The target is the ribonuclease toxin immunity protein CdiI, from an unclassified Chamaesiphon.

Target sequence: MLSPNLFEGIQYDSDPFWVVKEFLNTLSGHYFYWGLNHVTNGQGCGTEHAGCVFPTDGKDEDEEIHDGVYCYYFDDSVVISEEDFRSILKVACERYIFIYPNCVDKKHIQAIIDKMK

Starting minibinder sequence: QDPEVYVRLDRNGDEAIVRAEYAEEAPVEVSDNIFLMLESQYDQLMDELNALGRPTRDQALAEIRRILAEN

In silico complex, binder last:
Amino acid sequence: MLSPNLFEGIQYDSDPFWVVKEFLNTLSGHYFYWGLNHVTNGQGCGTEHAGCVFPTDGKDEDEEIHDGVYCYYFDDSVVISEEDFRSILKVACERYIFIYPNCVDKKHIQAIIDKMK
Amino acid sequence: QDPEVYVRLDRNGDEAIVRAEYAEEAPVEVSDNIFLMLESQYDQLMDELNALGRPTRDQALAEIRRILAEN
């Protein structure tokens, strides 16, 4: 099996933010700190089938500007406020450190967690 | 204390992905995309790469080499 998911037991029919949790699950393991550095700077990031786009990413005239963080997972998407995104991201960071308590990036991730409130 | 880490350089499309793990007692082979450096050097690398925004693999490699050459 691959890296453990950051979010388990997602309730797809009742959780309005399941797309965000699935996106963050795609970063679990090797991509997490990379993704974290982008989203904490208000920069979108993604892999082949999942990602997020911040309002400040819409500099191009061709890109749609959303009233929040646009997250996608395959054919599904959601727009979530930056505040709600940060709340979910904080949980993801806490779970990442729980899963990987000796990771090299622990101090940096903890510093990010501490700033999220 | 400044423990050693090995740093792996991967990519997502044109963008570099850099990750690190603490060095173990087991042998670590340096390669085209795996480098040994101090944790403090890795911290410096990540600060500099983040300042570039979305560095390419070549930009990240150049920065890794520059930092390693300084010590």

All structures and outcomes described here are computed predictions, and none has been measured in the lab.

## E15L and A16L

The first variant puts leucine at two neighboring positions in a binder loop, E15L and A16L, and is a much poorer predicted binder than its parent, the starting design. In the parent, Glu15 hydrogen bonds to the target's Trp34 and His38 and rests against the tryptophan, while Ala16 only grazes that ring. The variant cannot be placed on the target with confidence. Leucine's side chain cannot form hydrogen bonds, which is a plausible cause, but either substitution could be responsible. Neither is kept.

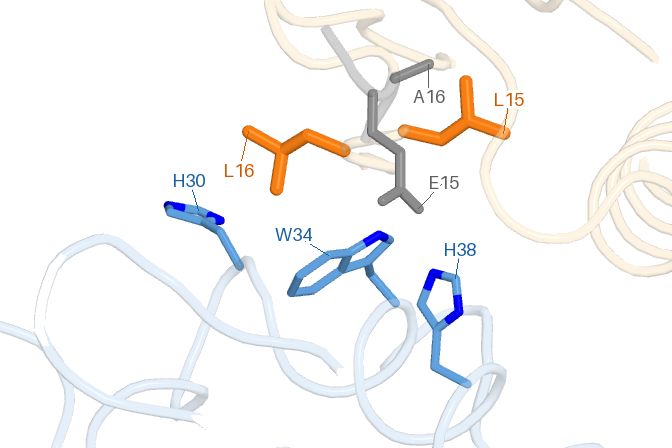
E15L and A16L, laid onto the parent's pose near the target's His30, Trp34 and His38, with old side chains in gray, new ones in orange and target residues in blue. Dashes in these pictures mark polar contacts in a single prediction; the text goes by what most predictions agree on, which may be fewer bonds.

## E39D

Shortening a glutamate in the binder's first helix, E39D, is predicted to be deleterious. Glu39 makes only glancing contact with the target's Val104, yet with aspartate the model no longer settles on a reliable pose. So small a contact does not explain the result. Aspartate is less comfortable in helices than glutamate, so the cost may lie in the binder's own structure.

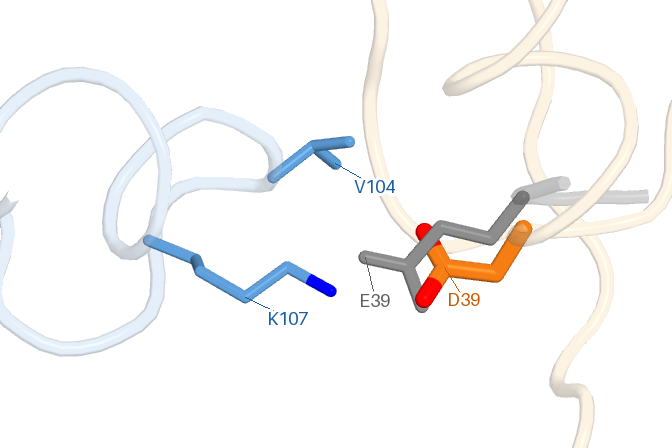
E39D, shown with the target's Val104 and Lys107.

## E15D

The same shortening in the binder's loop, E15D, sends computed binding down. Asp15 still hydrogen bonds to the target's His38 and now lies against it, but both the hydrogen bond and the packing with Trp34 are gone. Elsewhere, the binder's Asp43 gains a salt bridge to the target's Lys107, and its Arg54 loses a hydrogen bond to the backbone of the target's Gly44. Since the charge is unchanged, reach seems to matter: glutamate spans both target rings, and aspartate falls short.

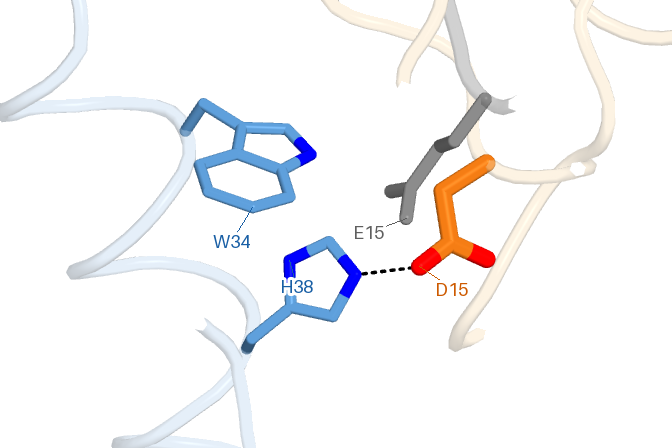
E15D beside the target's Trp34 and His38.

## L9M

L9M, in the binder's first strand, gives a better predicted binder. Neither leucine nor methionine makes lasting contact with the target here, so the interface offers no direct explanation. The more flexible methionine may fit better within the binder, though that is a guess. This variant becomes the parent.

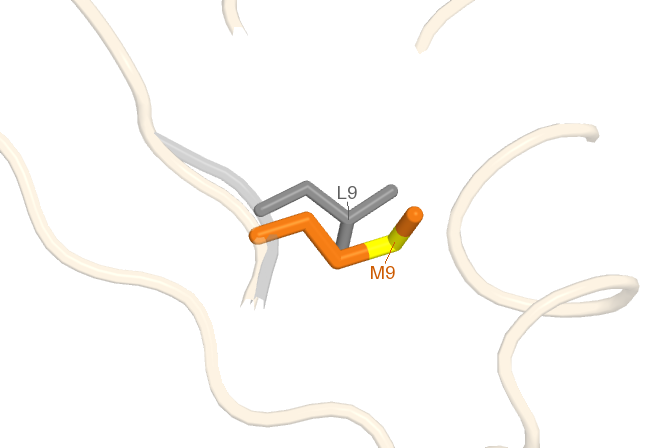
L9M, with no target residue near enough to be drawn.

## E21L

Computed binding falls with E21L, in the binder's second strand. Glu21 brushes the target's Val104, and leucine does not hold even that contact. Other binder residues pick up interactions: Tyr22 hydrogen bonds to the target's Tyr96 and leans on Cys103, and Glu25 meets the target's His30. These additions do not translate into a better design, a reminder that a longer list of contacts can mislead.

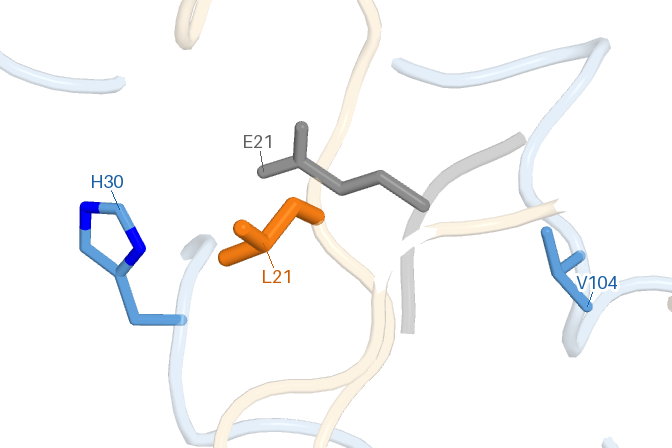
E21L, with the target's His30 and Val104.

## E21Y

A tyrosine at the same position, E21Y, is also predicted to be deleterious. Like glutamate, it only skims the target's Val104, so the contacts say little about why. With both an aliphatic and an aromatic replacement faring worse, the site may prefer a charged, strongly polar side chain. Glu21 stays.

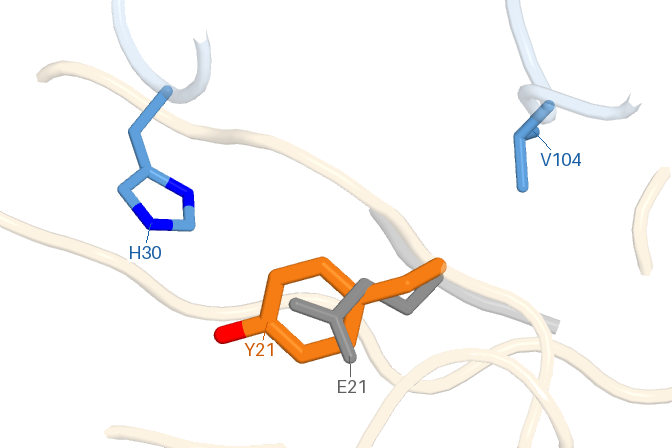
E21Y, with the target's His30 and Val104.

## Y42R

The next variant carries Y42R in the binder's first helix, and computed binding drops sharply. The parent's Tyr42 sits against the target's Val104 and Asp105 and hydrogen bonds to the aspartate. Arginine might seem a natural partner for Asp105, but no dependable pose emerges. A flexible, charged chain is probably a poor stand-in for a flat ring that covers valine while holding a hydroxyl in place.

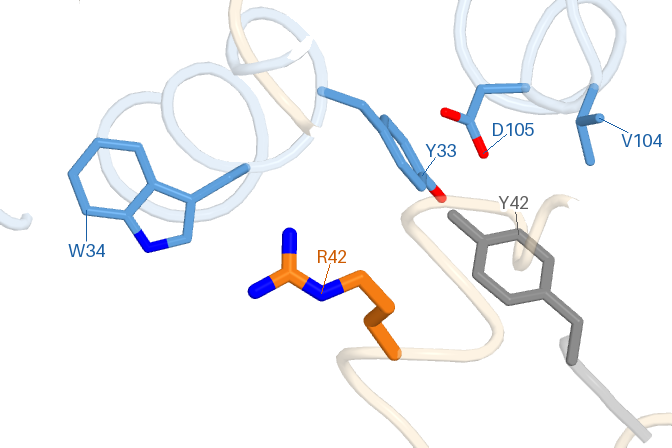
Y42R, laid onto the parent's pose among the target's Tyr33, Trp34, Val104 and Asp105.

## E15Q and R19K

Two conservative substitutions, E15Q in the loop and R19K in the second strand, together make a far poorer predicted binder. In the parent, Glu15 bridges the target's Trp34 and His38, and Arg19 both hydrogen bonds to and lies along the target's His30. The variant's position on the target is uncertain. Glutamine gives up the negative charge and lysine gives up the flat guanidinium group, but this pairing cannot tell us which matters more.

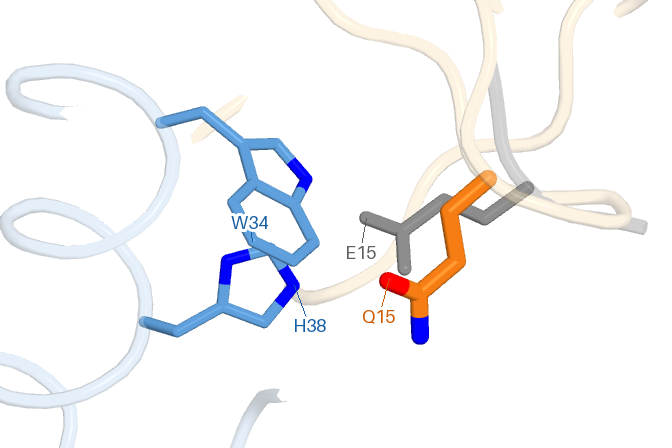
E15Q near the target's Trp34 and His38.

## R19L

With R19L alone, computed binding goes down. Leucine preserves the packing against the target's His30 but cannot supply arginine's hydrogen bond. It seems to surrender an interaction without reaching anything new in return, and the parent is unchanged.

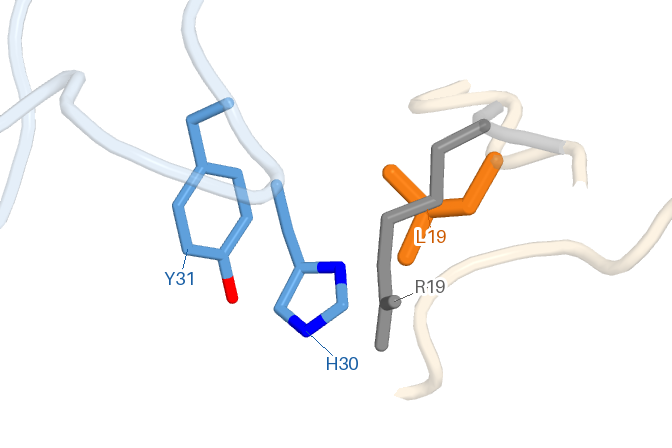
R19L next to the target's His30 and Tyr31.

## R19Y

Placing an aromatic ring there, R19Y, is predicted to be beneficial. Tyrosine also lacks the hydrogen bond to the target's His30, but it lies against both His30 and the neighboring Tyr31. The comparison with leucine suggests that the hydrogen bond is dispensable if a side chain covers enough of this aromatic patch. Tyr19 joins Met9 in the new parent.

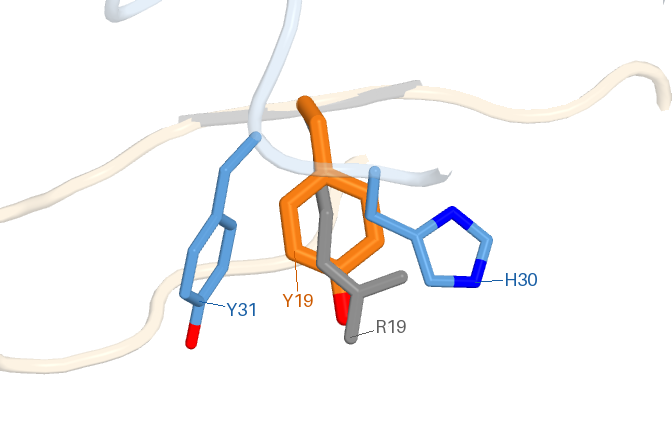
R19Y next to the target's His30 and Tyr31.

## Y42F

Y42F removes just a hydroxyl from the binder's first helix and yields a poorer predicted binder. Phenylalanine still covers the target's Val104, but the hydrogen bond and packing with Asp105 disappear. The loss is milder than with arginine, which suggests that the ring and the hydroxyl each contribute. Tyr42 is retained.

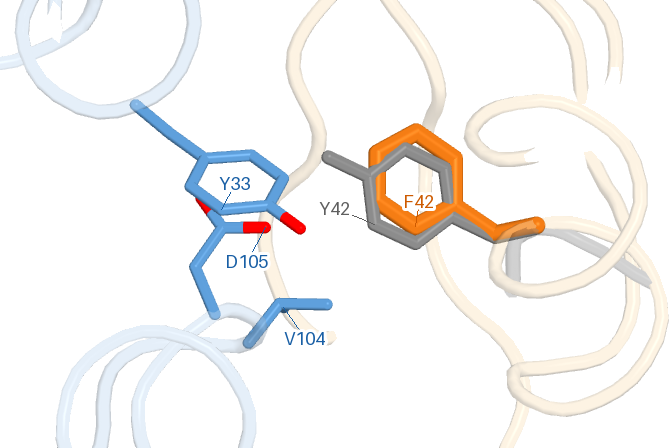
Y42F among the target's Tyr33, Val104 and Asp105.

## Y19E

Exchanging the binder's new tyrosine for glutamate, Y19E, lowers computed binding. Glu19 rests against the target's His30 and restores a hydrogen bond to it, much as arginine had, but it does not engage Tyr31. Again, broad contact with both rings appears to be worth more than a polar link to the histidine.

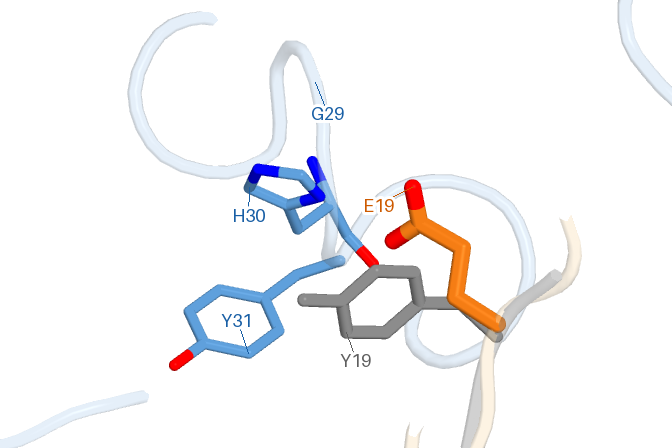
Y19E, shown with the target's Gly29, His30 and Tyr31.

## I17V

I17V trims a side chain in the binder's second strand and is predicted to be neutral. Valine nestles against the target's Tyr31 and Trp34 just as isoleucine does, and the backbone of the binder's Arg11 gains a hydrogen bond to Tyr31. Both side chains are hydrophobic, branched and well suited to strands, so the extra carbon appears optional. With no clear gain, the parent keeps Ile17.

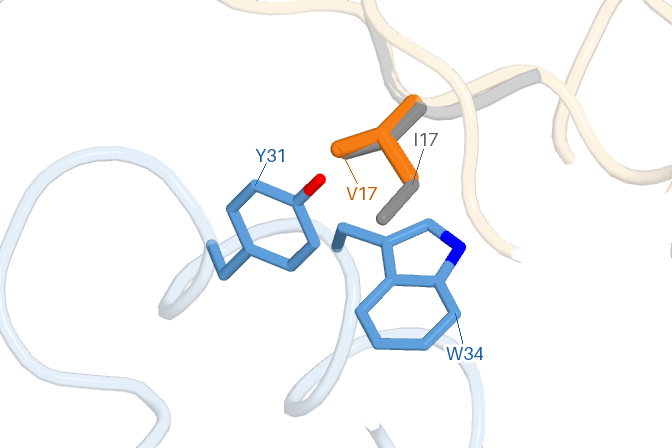
I17V against the target's Tyr31 and Trp34.

## Y19S and R54A

This variant combines Y19S in the second strand with R54A in the loop after the first helix, and it is a poorer predicted binder. Ser19 hardly reaches the target's His30 and loses Tyr31. Arg54 had lain against the target's His38 and hydrogen bonded to the Gly44 backbone, whereas alanine leaves only a faint touch on His38. Both small side chains give up contacts, so the loss cannot be assigned to either alone.

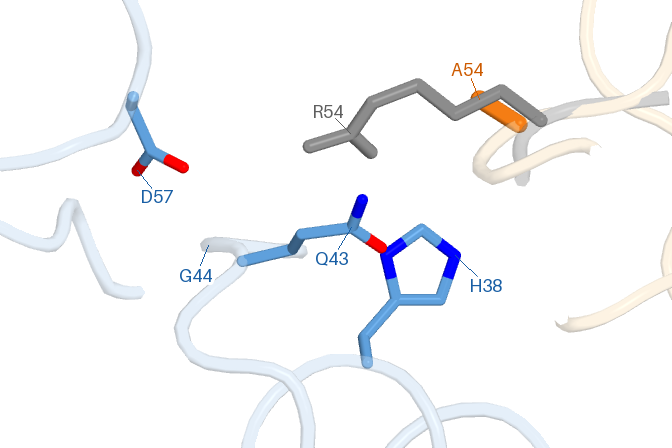
R54A, with the target's His38, Gln43, Gly44 and Asp57.

## M46Q

Computed binding is about the same after M46Q, in the binder's first helix. Glutamine lies against the target's Tyr33, as methionine does. The two are similar in length and flexibility, so this contact may depend more on shape than on hydrophobicity. Met46 remains in the parent.

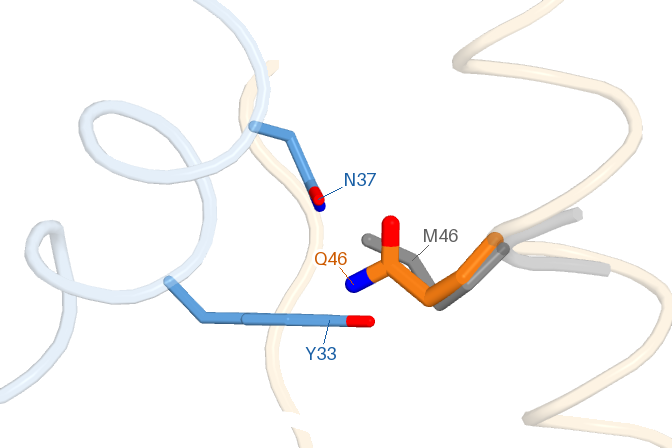
M46Q near the target's Tyr33 and Asn37.

## E15K

Reversing the charge in the binder's loop with E15K is predicted to be strongly deleterious. Lysine makes no consistent contact with the target, so glutamate's hydrogen bonds to Trp34 and His38 are lost. A new hydrogen bond from the backbone of the binder's Ala16 to the target's Trp34 does not compensate. Both target rings can donate hydrogen bonds, and lysine's amine cannot accept them. This reading fits the milder loss with aspartate, which still engages His38.

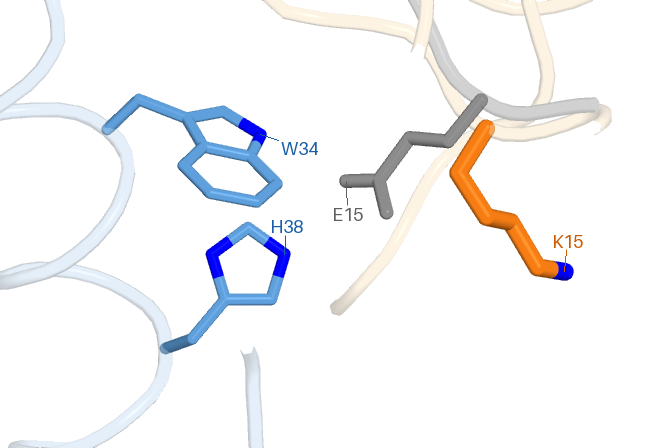
E15K beside the target's Trp34 and His38.

## A16P and E63I

Computed binding goes up with A16P in the loop and E63I in the binder's second helix. Pro16 only grazes the target's Trp34, as alanine did, and position 63 has no persistent target contact before or after. Elsewhere, the binder's Arg54 gains a salt bridge to the target's Asp57 and stops resting on His38, while the binder's Ala20 loses its packing with the target's Val104. Proline might stiffen the loop that presents Glu15, or isoleucine might steady the fold, but their effects cannot be separated. Both are carried forward.

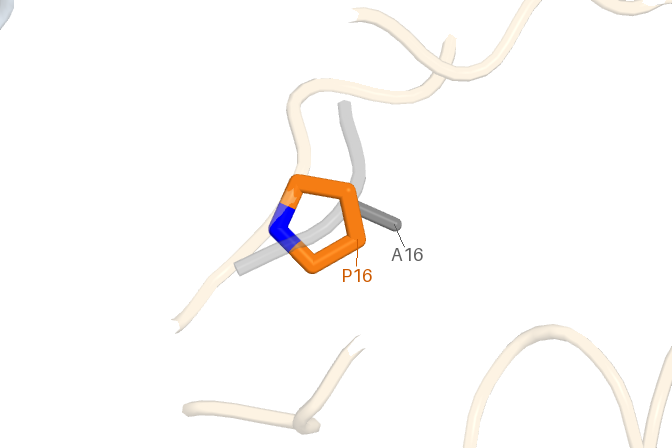
A16P, with no target residue close enough to be drawn.

## Y22I

Y22I, in the binder's second strand, makes a much poorer predicted binder. Tyr22 lies against the target's Val104, and with isoleucine the modelled complex becomes unreliable. Hydrophobicity alone is apparently not enough here, and the shorter, branched side chain may lack the ring's reach and flat face. The substitution is dropped.

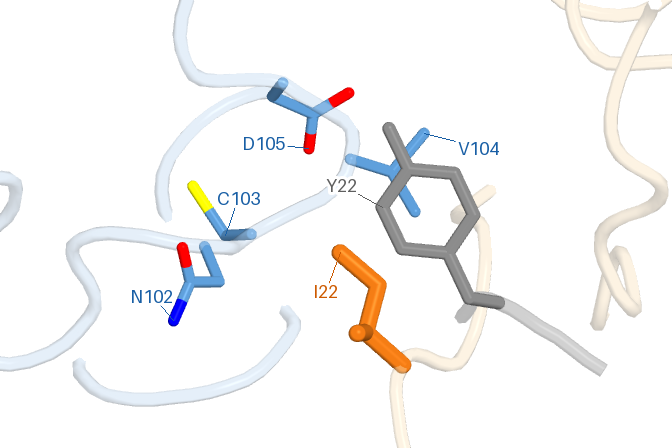
Y22I, laid onto the parent's pose near the target's Asn102, Cys103, Val104 and Asp105.

## What the predictions favor

The best design carries L9M, A16P, R19Y and E63I. It is a far better predicted binder than the starting design, and its interface is modelled with confidence.

Final sequence: QDPEVYVRMDRNGDEPIVYAEYAEEAPVEVSDNIFLMLESQYDQLMDELNALGRPTRDQALAIIRRILAEN

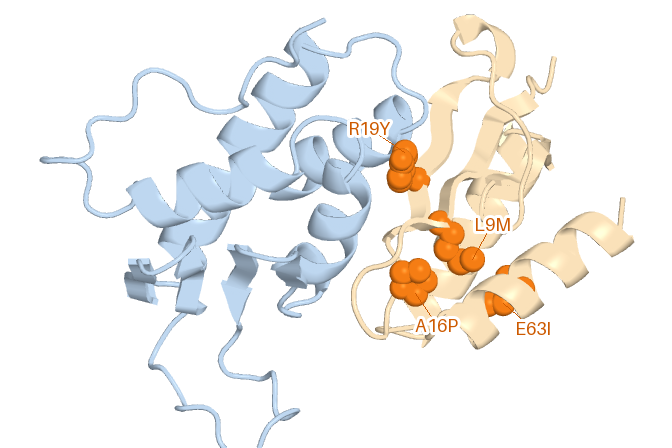
The final complex, with the target in pale blue, the binder in pale orange and the side chains that differ from the start as orange spheres.

On the target's patch of His30, Tyr31, Trp34 and His38, the predictions favor a mix of broad packing and well-placed hydrogen bonds. Binder position 15 does best with glutamate, which reaches both Trp34 and His38. Position 17 accepts isoleucine or valine against Tyr31 and Trp34, and position 19 prefers a tyrosine spanning His30 and Tyr31. In the final model, the binder's Glu21 hydrogen bonds to His30, a possible reason to keep it, and its Asp10 does the same with Tyr31.

Around the target's Val104 and Asp105, the predictions favor tyrosine at binder positions 22 and 42, with the hydroxyl at 42 available to Asp105. The binder's Val5 adds packing against Val104, and position 46 takes methionine or glutamine against the target's Tyr33. Polar contacts complete the interface, running from the binder's Asn12 to the Gly46 backbone, Asp43 to His108, Asn50 to Asn41, and Arg54 to Asp57 and the Gly44 backbone, though none of these binder residues is substituted on its own.

The changes to avoid, by these predictions, are shortening the binder's Glu15 or reversing its charge, shortening Glu39, putting leucine or tyrosine at 21, and giving up the tyrosines at 19, 22 or 42. Positions with little or no target contact also deserve attention, since Met9 and the pairing of Pro16 with Ile63 improve computed binding without making new contacts of their own.